# Editing a nanobody against a FeoA family protein

The target is a FeoA family protein from Anaerococcus.

Target sequence: MPVTLLNEGEKAEIVAIKGTDSIRKHLNNLGFAKGRIISLQKFDGVNYIFVIDDNRFALSKDLAKRIMVKEC

Starting nanobody, numbered sequentially along the chain: EVQLVESGGGLVQPGGSLTLSCAASGFSFTFDAMAWYRQAPGKKRELVAGIAIGGKTEYMDSVKGRFTISRDNAKNSVYLQMNSLRAEDTAVYYCAAIYDSPGVTVMYWGQGTLVTVSS

Predicted structure:
């Protein structure tokens, strides 16, 4: 499921990143990778605030919807 | 994998000096800002000093004139020169870095280095 379907405080495991090779490589380089545990800290109506290993990521909806996760 | 690694912490007497370093690895970009935070036991993590890619600096009031932040953009490294250390400066010091790109803002954290100021 897209990570944008998490509720605040929920955690999930990244299983894939959708998009062009350029987009996938960029998100991988920032720390979004298969097998990483991602949590939704907050959605402020515009940006999704995620946490991976204490690092914070503010993503637009367009990029956030490309991160595919499973319950963990 | 992006990693920030702090070093230079230790035990020092009041009035002493330490230099903290933070080396960044696992990426091919320059951070838009880097910072030092600290956390004493039982307290919130607080901003100590920050430095933008353009060199503009910011300090918490209690460290102004005693601490100096600097950065090396080519190495993606940040330094904190700490002078005239006091007992209240005792904390775990964390390196942080901010990267902005289209549709993404990321804040990365290090694991921390302990600074103890004790006579």
């Amino acid at each position: 499921m897209p990570v944008t379907l998490l509720n605040e405080g929920e955690k999930a495991e990244i299983v894939a990143i959708k998009g062009t090779d350029s987009i996938r490589k960029h998100l991988n380089n920032l720390g979004f990778a298969k097998g990483r545990i991602i949590s939704l800290q907050k959605f402020d109506g515009v940006n999704y605030i995620f946490v991976i290993d204490d690092n914070r990521f503010a993503l637009s909806k367009d990029l956030a919807k490309r991160i595919m996760v499973k319950e963990c | 994998e992006v990693q920030l690694v702090e070093s230079g912490g230790g035990l020092v007497q009041p009035g002493g000096s330490l230099t903290l370093s933070c080396a960044a690895s696992g990426f091919s970009f320059t951070f838009d800002a880097m910072a030092w935070y600290r956390q004493a036991p039982g307290k919130k993590r607080e901003l100590v000093a920050g430095i933008a890619i353009g060199g503009k600096t910011e300090y918490m009031d209690s460290v102004k004139g005693r601490f100096t932040i600097s950065r090396d953009n080519a190495k993606n490294s940040v330094y904190l020169q700490m002078n005239s250390l006091r007992a209240e400066d005792t904390a775990v010091y964390y390196c942080a870095a901010i990267y902005d790109s289209p549709g993404v803002t990321v804040m990365y954290w290090g694991q921390g280095t302990l600074v103890t100021v004790s006579s």

All structures and binding effects here are computed; none is measured.

## Tyr99Met, Ser101Gln and Gly103Gln

In the binder's CDR3 loop, Tyr99 rests against target Leu30, Ser101 hydrogen-bonds to target His26, and Gly103 shares a backbone hydrogen bond with target Ser60. What happens when all three get long, flexible side chains?

Result: The variant is predicted to bind worse. It has no reliable pose, so contacts cannot explain why.

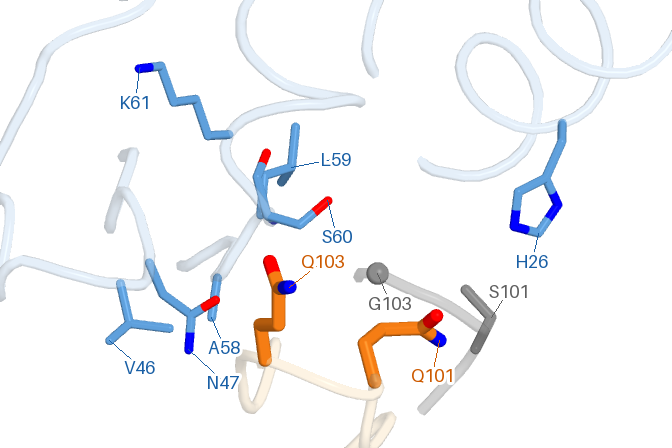
Gly103Gln and Ser101Gln overlaid on the earlier pose near target His26 and Ser60, with old side chains gray, new ones orange and target residues blue. Only one of the repeated predictions is pictured each time, with dashes for its possible hydrogen bonds; a bond that most other predictions lack is treated as absent in the text.

## Tyr99Phe, Gly103Ser and Val106Lys

CDR3's Val106 lies against target Phe57. How does lysine fare there, while Tyr99 loses its hydroxyl near target Leu30 and Gly103 becomes serine beside target Ser60?

Result: The predicted effect is negative, and the pose uncertain. A charge against Phe57 may be costly, though no edit is isolated.

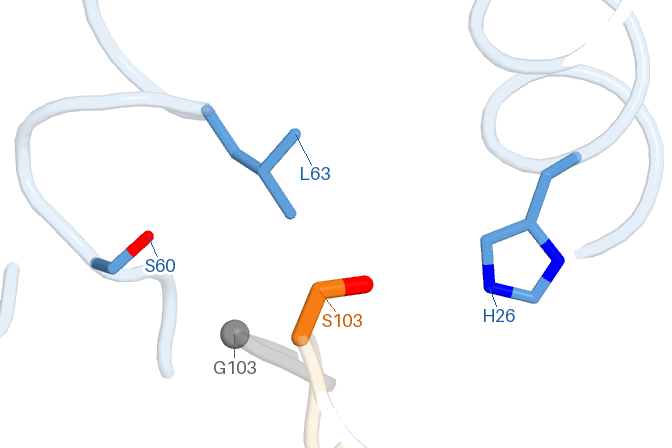
Gly103Ser overlaid on the earlier pose near target Ser60.

## Phe29Leu, Gly103His and Tyr108Phe

Phe29, in CDR1, touches target Leu30. CDR3's Tyr108 hydrogen-bonds to that leucine's backbone and contacts target Asn55. What if both are trimmed, and histidine replaces Gly103 beside target Ser60?

Result: The combination is predicted to be deleterious. No dependable pose emerges; losing the tyrosine hydroxyl, a hydrogen-bond donor, is one possible cause.

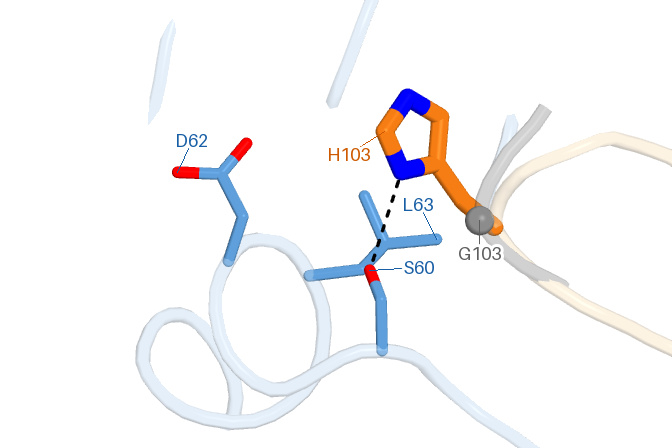
Gly103His near target Ser60, Asp62 and Leu63.

## Gly103Met, Val104Ile and Val106Leu

In CDR3, Val104 nestles against target Leu30 and Leu59, while Gly103 and Val106 meet target Ser60 and Phe57. What does extra hydrophobic bulk do at all three?

Result: This variant is predicted to bind worse. Its placement is unresolved, but crowding could outweigh the benefit of burying more nonpolar surface.

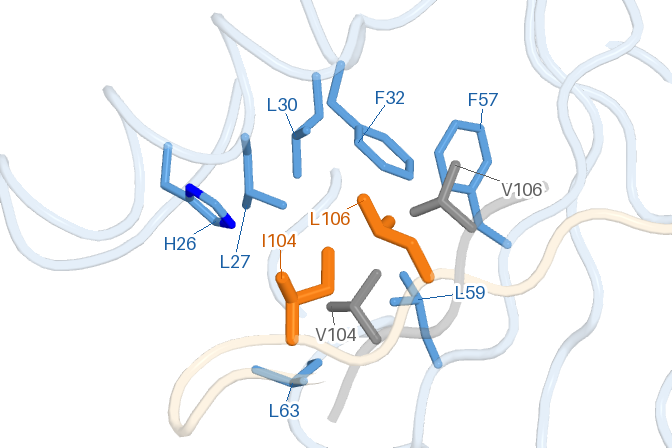
Val104Ile and Val106Leu near target Leu30, Phe57 and Leu59.

## Met107Leu

CDR3's Met107 pairs backbone to backbone with Arg56, on a target strand. Does swapping its flexible side chain for branched leucine matter?

Result: The edit is predicted to be deleterious in this background, with no trustworthy pose. Leucine can make the same backbone bond, so the contacts offer no explanation.

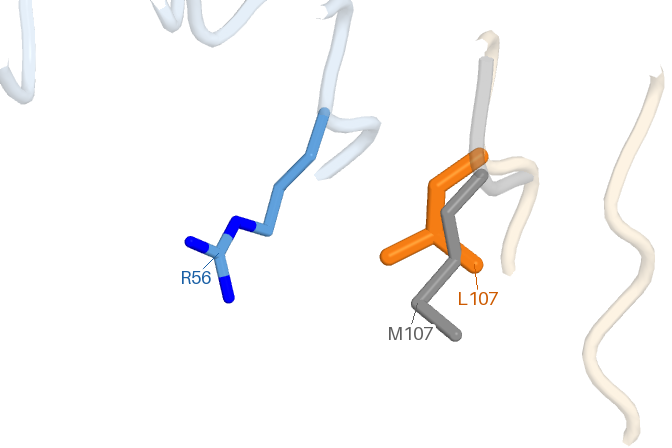
Met107Leu overlaid on the earlier pose near target Arg56.

## Val104Glu

How does a carboxylate fare in place of binder Val104, which touches target Leu30 and Leu59?

Result: The predicted effect is negative. No new contacts can be assigned, but glutamate would probably shed water among these leucines without gaining a polar partner.

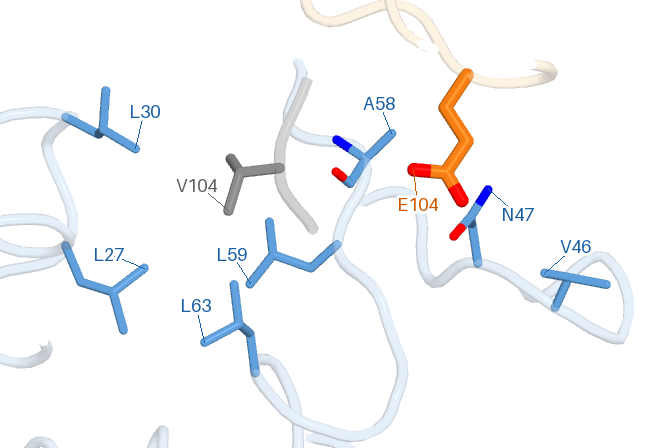
Val104Glu overlaid on the earlier pose near target Leu30 and Leu59.

## Pro102Ile

CDR3's Pro102 only grazes Leu63, on a target helix. What does the larger, hydrophobic isoleucine do here?

Result: The variant is predicted to bind worse and lacks a settled pose. Proline restricts the backbone, so its value may lie in shaping the loop.

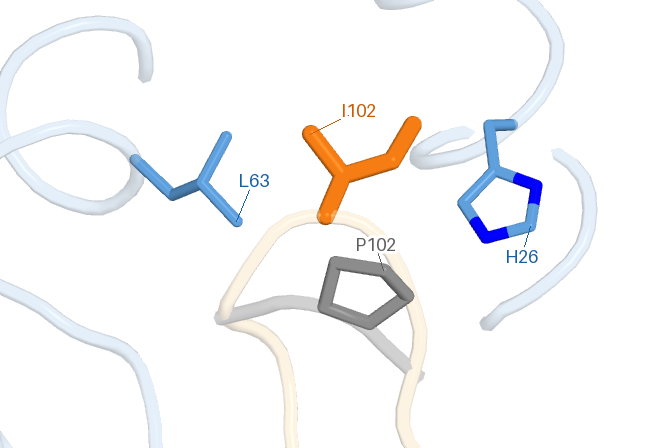
Pro102Ile near target His26 and Leu63.

## Pro102Thr

What if that same proline, at the edge of target Leu63, becomes small, polar threonine?

Result: This too is predicted to be deleterious, with the pose in doubt. Polar and nonpolar replacements both lose, which suggests that the ring itself matters.

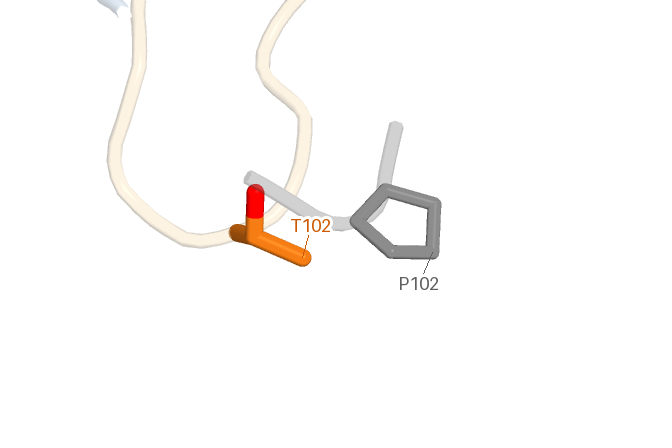
Pro102Thr overlaid on the earlier pose, with no target residue close enough to draw.

## Tyr99His

Binder Tyr99 leans on Leu30, in a target helix. How does histidine's smaller ring compare?

Result: The predicted effect is negative. No reliable pose is available, but a more polar ring plausibly covers the leucine less well.

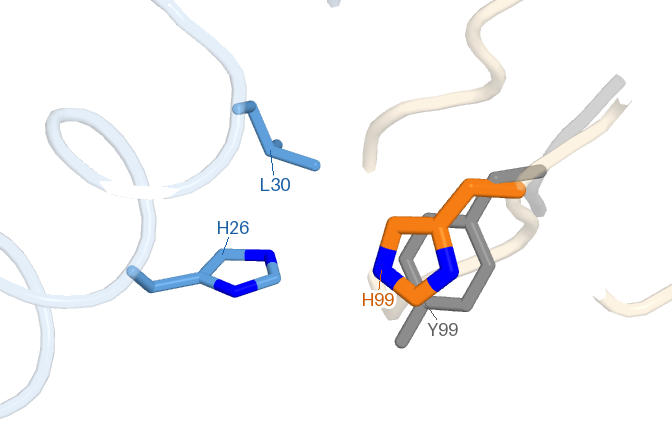
Tyr99His near target His26 and Leu30.

## Val106Ala

Binder Val106 meets target Phe57, and both its neighbors hydrogen-bond to the backbone of that target strand. What happens when its side chain shrinks to a methyl group?

Result: The variant is predicted to bind far better and replaces the starting design as the incumbent. Ala106 still touches Phe57, and binder Tyr108 now does too. Space between the paired backbones is probably tight, and alanine may let them settle together without crowding.

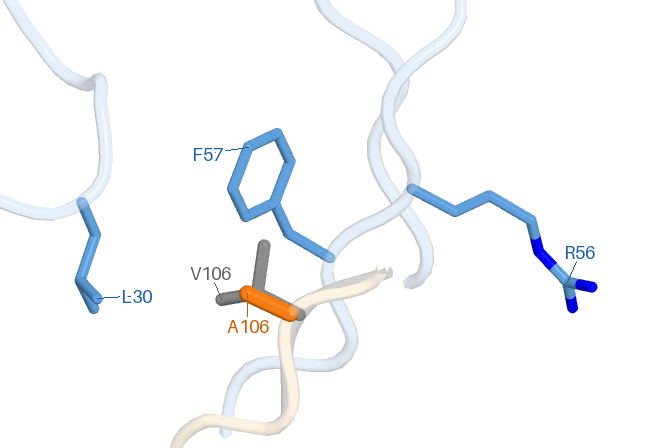
Val106Ala near target Leu30, Arg56 and Phe57.

## Tyr108Pro

Binder Tyr108 contacts target Asn55 and Phe57 and bonds to the backbone of target Leu30. What does rigid proline do in its place?

Result: The edit is predicted to be strongly deleterious, leaving no credible pose. Proline lacks the aromatic ring and hydroxyl, and may also distort the adjacent strand pairing.

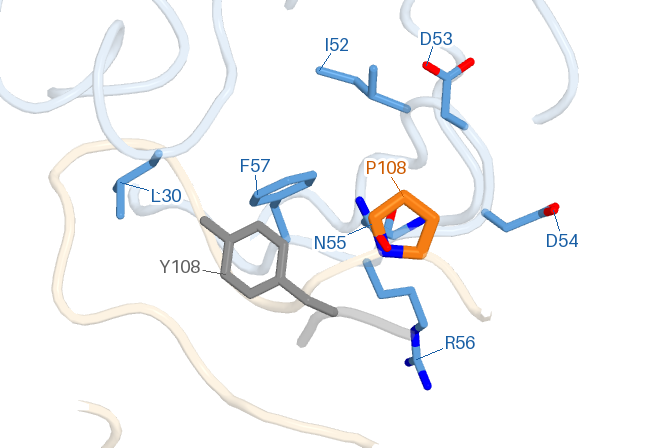
Tyr108Pro overlaid on the earlier pose near target Leu30, Asn55 and Phe57.

## Val104Trp, Thr105Val and Tyr108Thr

CDR3's Thr105 pairs with the backbone of target Ala58. What if it turns nonpolar, Val104 grows against target Leu30 and Leu59, and Tyr108 shrinks beside target Asn55 and Phe57?

Result: The variant is predicted to bind far worse, with its placement unclear. Tryptophan may be too large and threonine too short, but their effects cannot be separated.

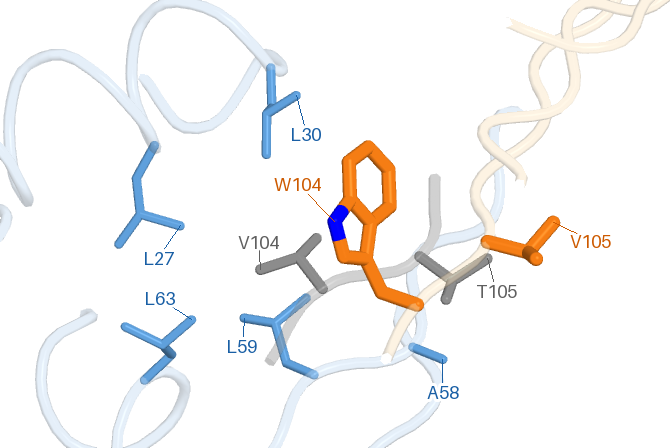
Val104Trp and Thr105Val overlaid on the earlier pose near target Ala58 and Leu59.

## Asp100Thr

CDR3's Asp100 has no lasting contact with the target. Does removing its charge make a difference?

Result: The edit is predicted to be roughly neutral, so the incumbent stays. Thr100 finds no steady partner either, and binder Val104 loses its contact with target Leu59 at little apparent cost.

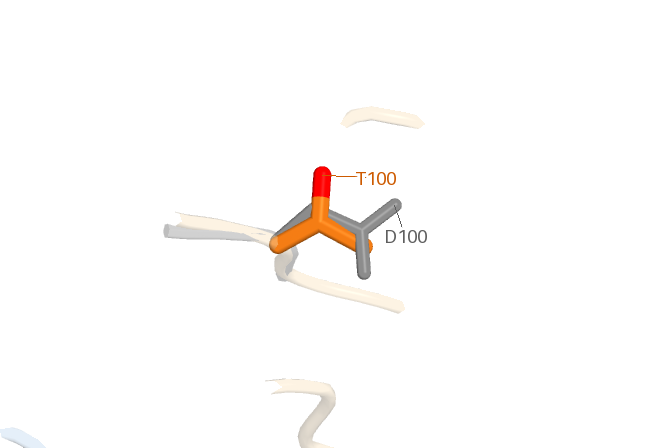
Asp100Thr, with no target residue close enough to draw.

## Tyr99Leu, Gly103Ser and Ala106Tyr

These binder positions meet target Leu30, Ser60 and Phe57, respectively. What comes of moving the aromatic ring from 99 to 106 and adding serine at 103?

Result: The predicted effect is strongly negative, with no dependable pose. Tyrosine overfilling position 106 would fit the gain from alanine, though the other edits may contribute.

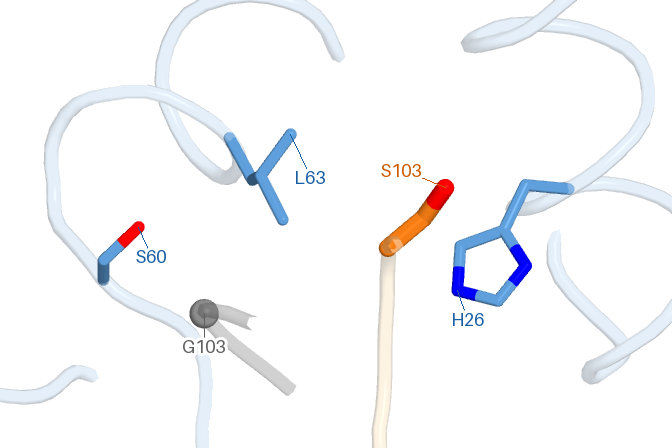
Gly103Ser overlaid on the earlier pose near target His26 and Ser60.

## Thr105Asp

Binder Thr105 holds target Ala58 through its backbone. Does a change to aspartate matter?

Result: The variant is predicted to bind far worse, and its contacts are unresolved. Beta-branched threonine favors extended strands, whereas aspartate suits them poorly, so the pairing may suffer.

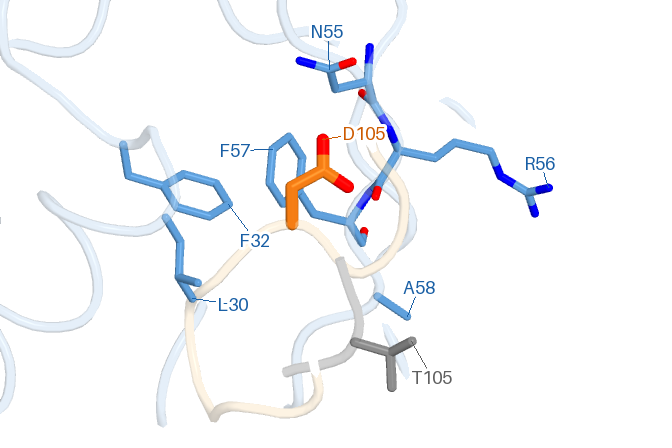
Thr105Asp overlaid on the earlier pose near target Arg56, Phe57 and Ala58.

## Tyr99Pro, Val104Ile and Met107Glu

Binder Tyr99 and Val104 both touch target Leu30, and Met107 pairs with target Arg56. How do proline, a larger branched side chain and an acid near that arginine fare together?

Result: They are predicted to be strongly deleterious, giving no clear pose. Losing the ring at 99 may contribute, since changing that tyrosine alone is also unfavorable.

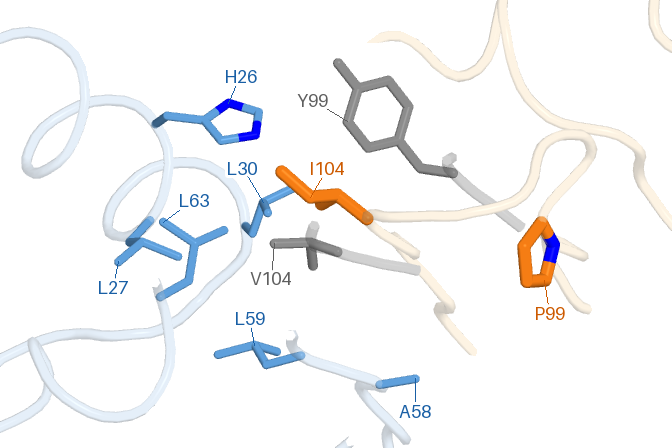
Val104Ile and Tyr99Pro overlaid on the earlier pose near target Leu30 and Leu59.

## Asp100Thr, Val104Ala and Met107Leu

In the binder, Asp100 has no steady partner, Val104 touches target Leu30 and Leu59, and Met107 bonds to target Arg56. What if alanine at 104 accompanies threonine at 100 and leucine at 107?

Result: The variant is predicted to bind better and becomes the incumbent, with all three edits carried forward. Ala104 keeps Leu59 but gives up Leu30, Leu107 retains the backbone bond, and Thr100 remains unpartnered. A smaller residue at 104 may ease the strand's fit, but no single edit can be credited. Met107Leu alone is unfavorable in the starting design, so context may matter.

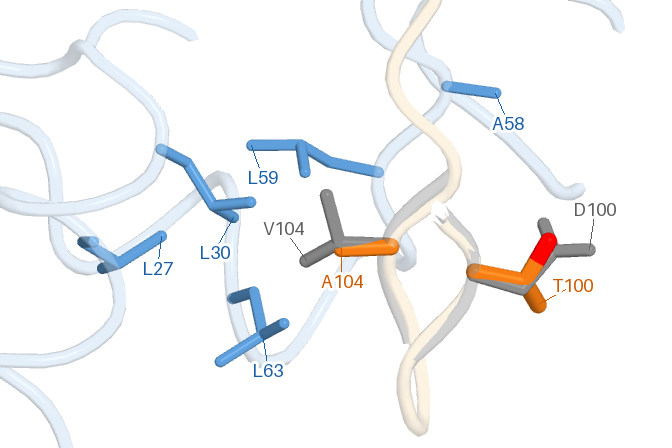
Val104Ala and Asp100Thr, shown with target Leu30 and Leu59.

## Ala106Glu

Binder Ala106 sits against target Phe57. What does a longer, charged side chain do there?

Result: The predicted effect is strongly negative, with no reliable pose. Glutamate probably brings both excess bulk and an unpaired charge to a snug nonpolar site.

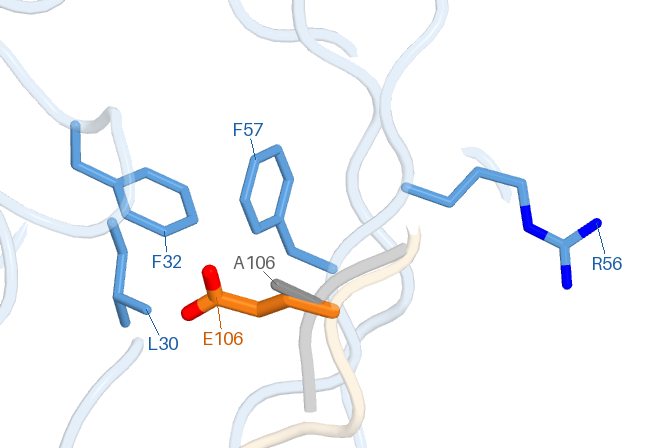
Ala106Glu overlaid on the earlier pose near target Leu30 and Phe57.

## Phe29Tyr, Gly103Glu and Tyr108Asn

Binder Phe29 now touches target Asn29 and Leu30, Gly103 bonds to target Ser60, and Tyr108 spans target Leu30, Asn55 and Phe57. What if all three become more polar?

Result: The variant is predicted to bind far worse and cannot be placed confidently. Asparagine probably lacks tyrosine's reach, although any of the edits could be responsible.

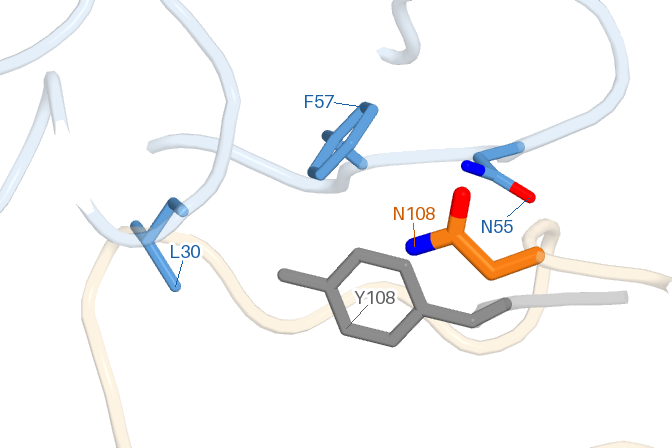
Tyr108Asn overlaid on the earlier pose near target Leu30, Asn55 and Phe57.

## Asp100Thr, Val104Ala, Val106Ala and Met107Leu together

The best design overall carries these four edits. It is predicted to bind far better than the start, with a confidently modelled interface.

Final sequence: EVQLVESGGGLVQPGGSLTLSCAASGFSFTFDAMAWYRQAPGKKRELVAGIAIGGKTEYMDSVKGRFTISRDNAKNSVYLQMNSLRAEDTAVYYCAAIYTSPGATALYWGQGTLVTVSS

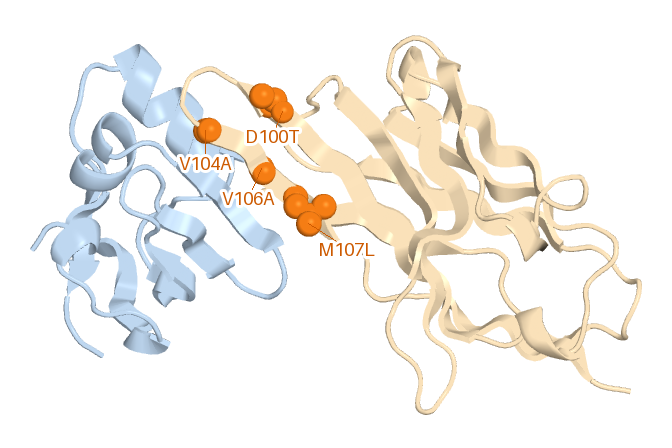
The final complex, with the target pale blue, the binder pale orange and side chains that differ from the start as orange spheres.

The predictions favor a CDR3 that runs alongside the target's strand. Binder residues 103, 105 and 107 pair with the backbones of target Ser60, Ala58 and Arg56, and the backbone of framework Trp109 bonds to target Asn55. Threonine is preferred to aspartate at 105, and proline to either alternative at 102. Glycine looks safest at 103, though it is never edited alone.

The hydrophobic patch formed by target Leu30, Phe57 and Leu59 appears to want small nonpolar side chains: alanine at binder position 106 and, less certainly, at 104. Around them, the predictions favor keeping the binder's aromatic Tyr99 and Tyr108 and, on weaker evidence, Phe29. Binder Ser101 adds a hydrogen bond to target His26, and framework Glu1 forms an untested salt bridge with target Arg36, close to the like charge of target Asp53.

The edits to avoid, by these predictions, are those that add bulk or charge at 104 or 106, put aspartate or proline in the stretch from 105 to 108, or strip the aromatic cover from target Leu30.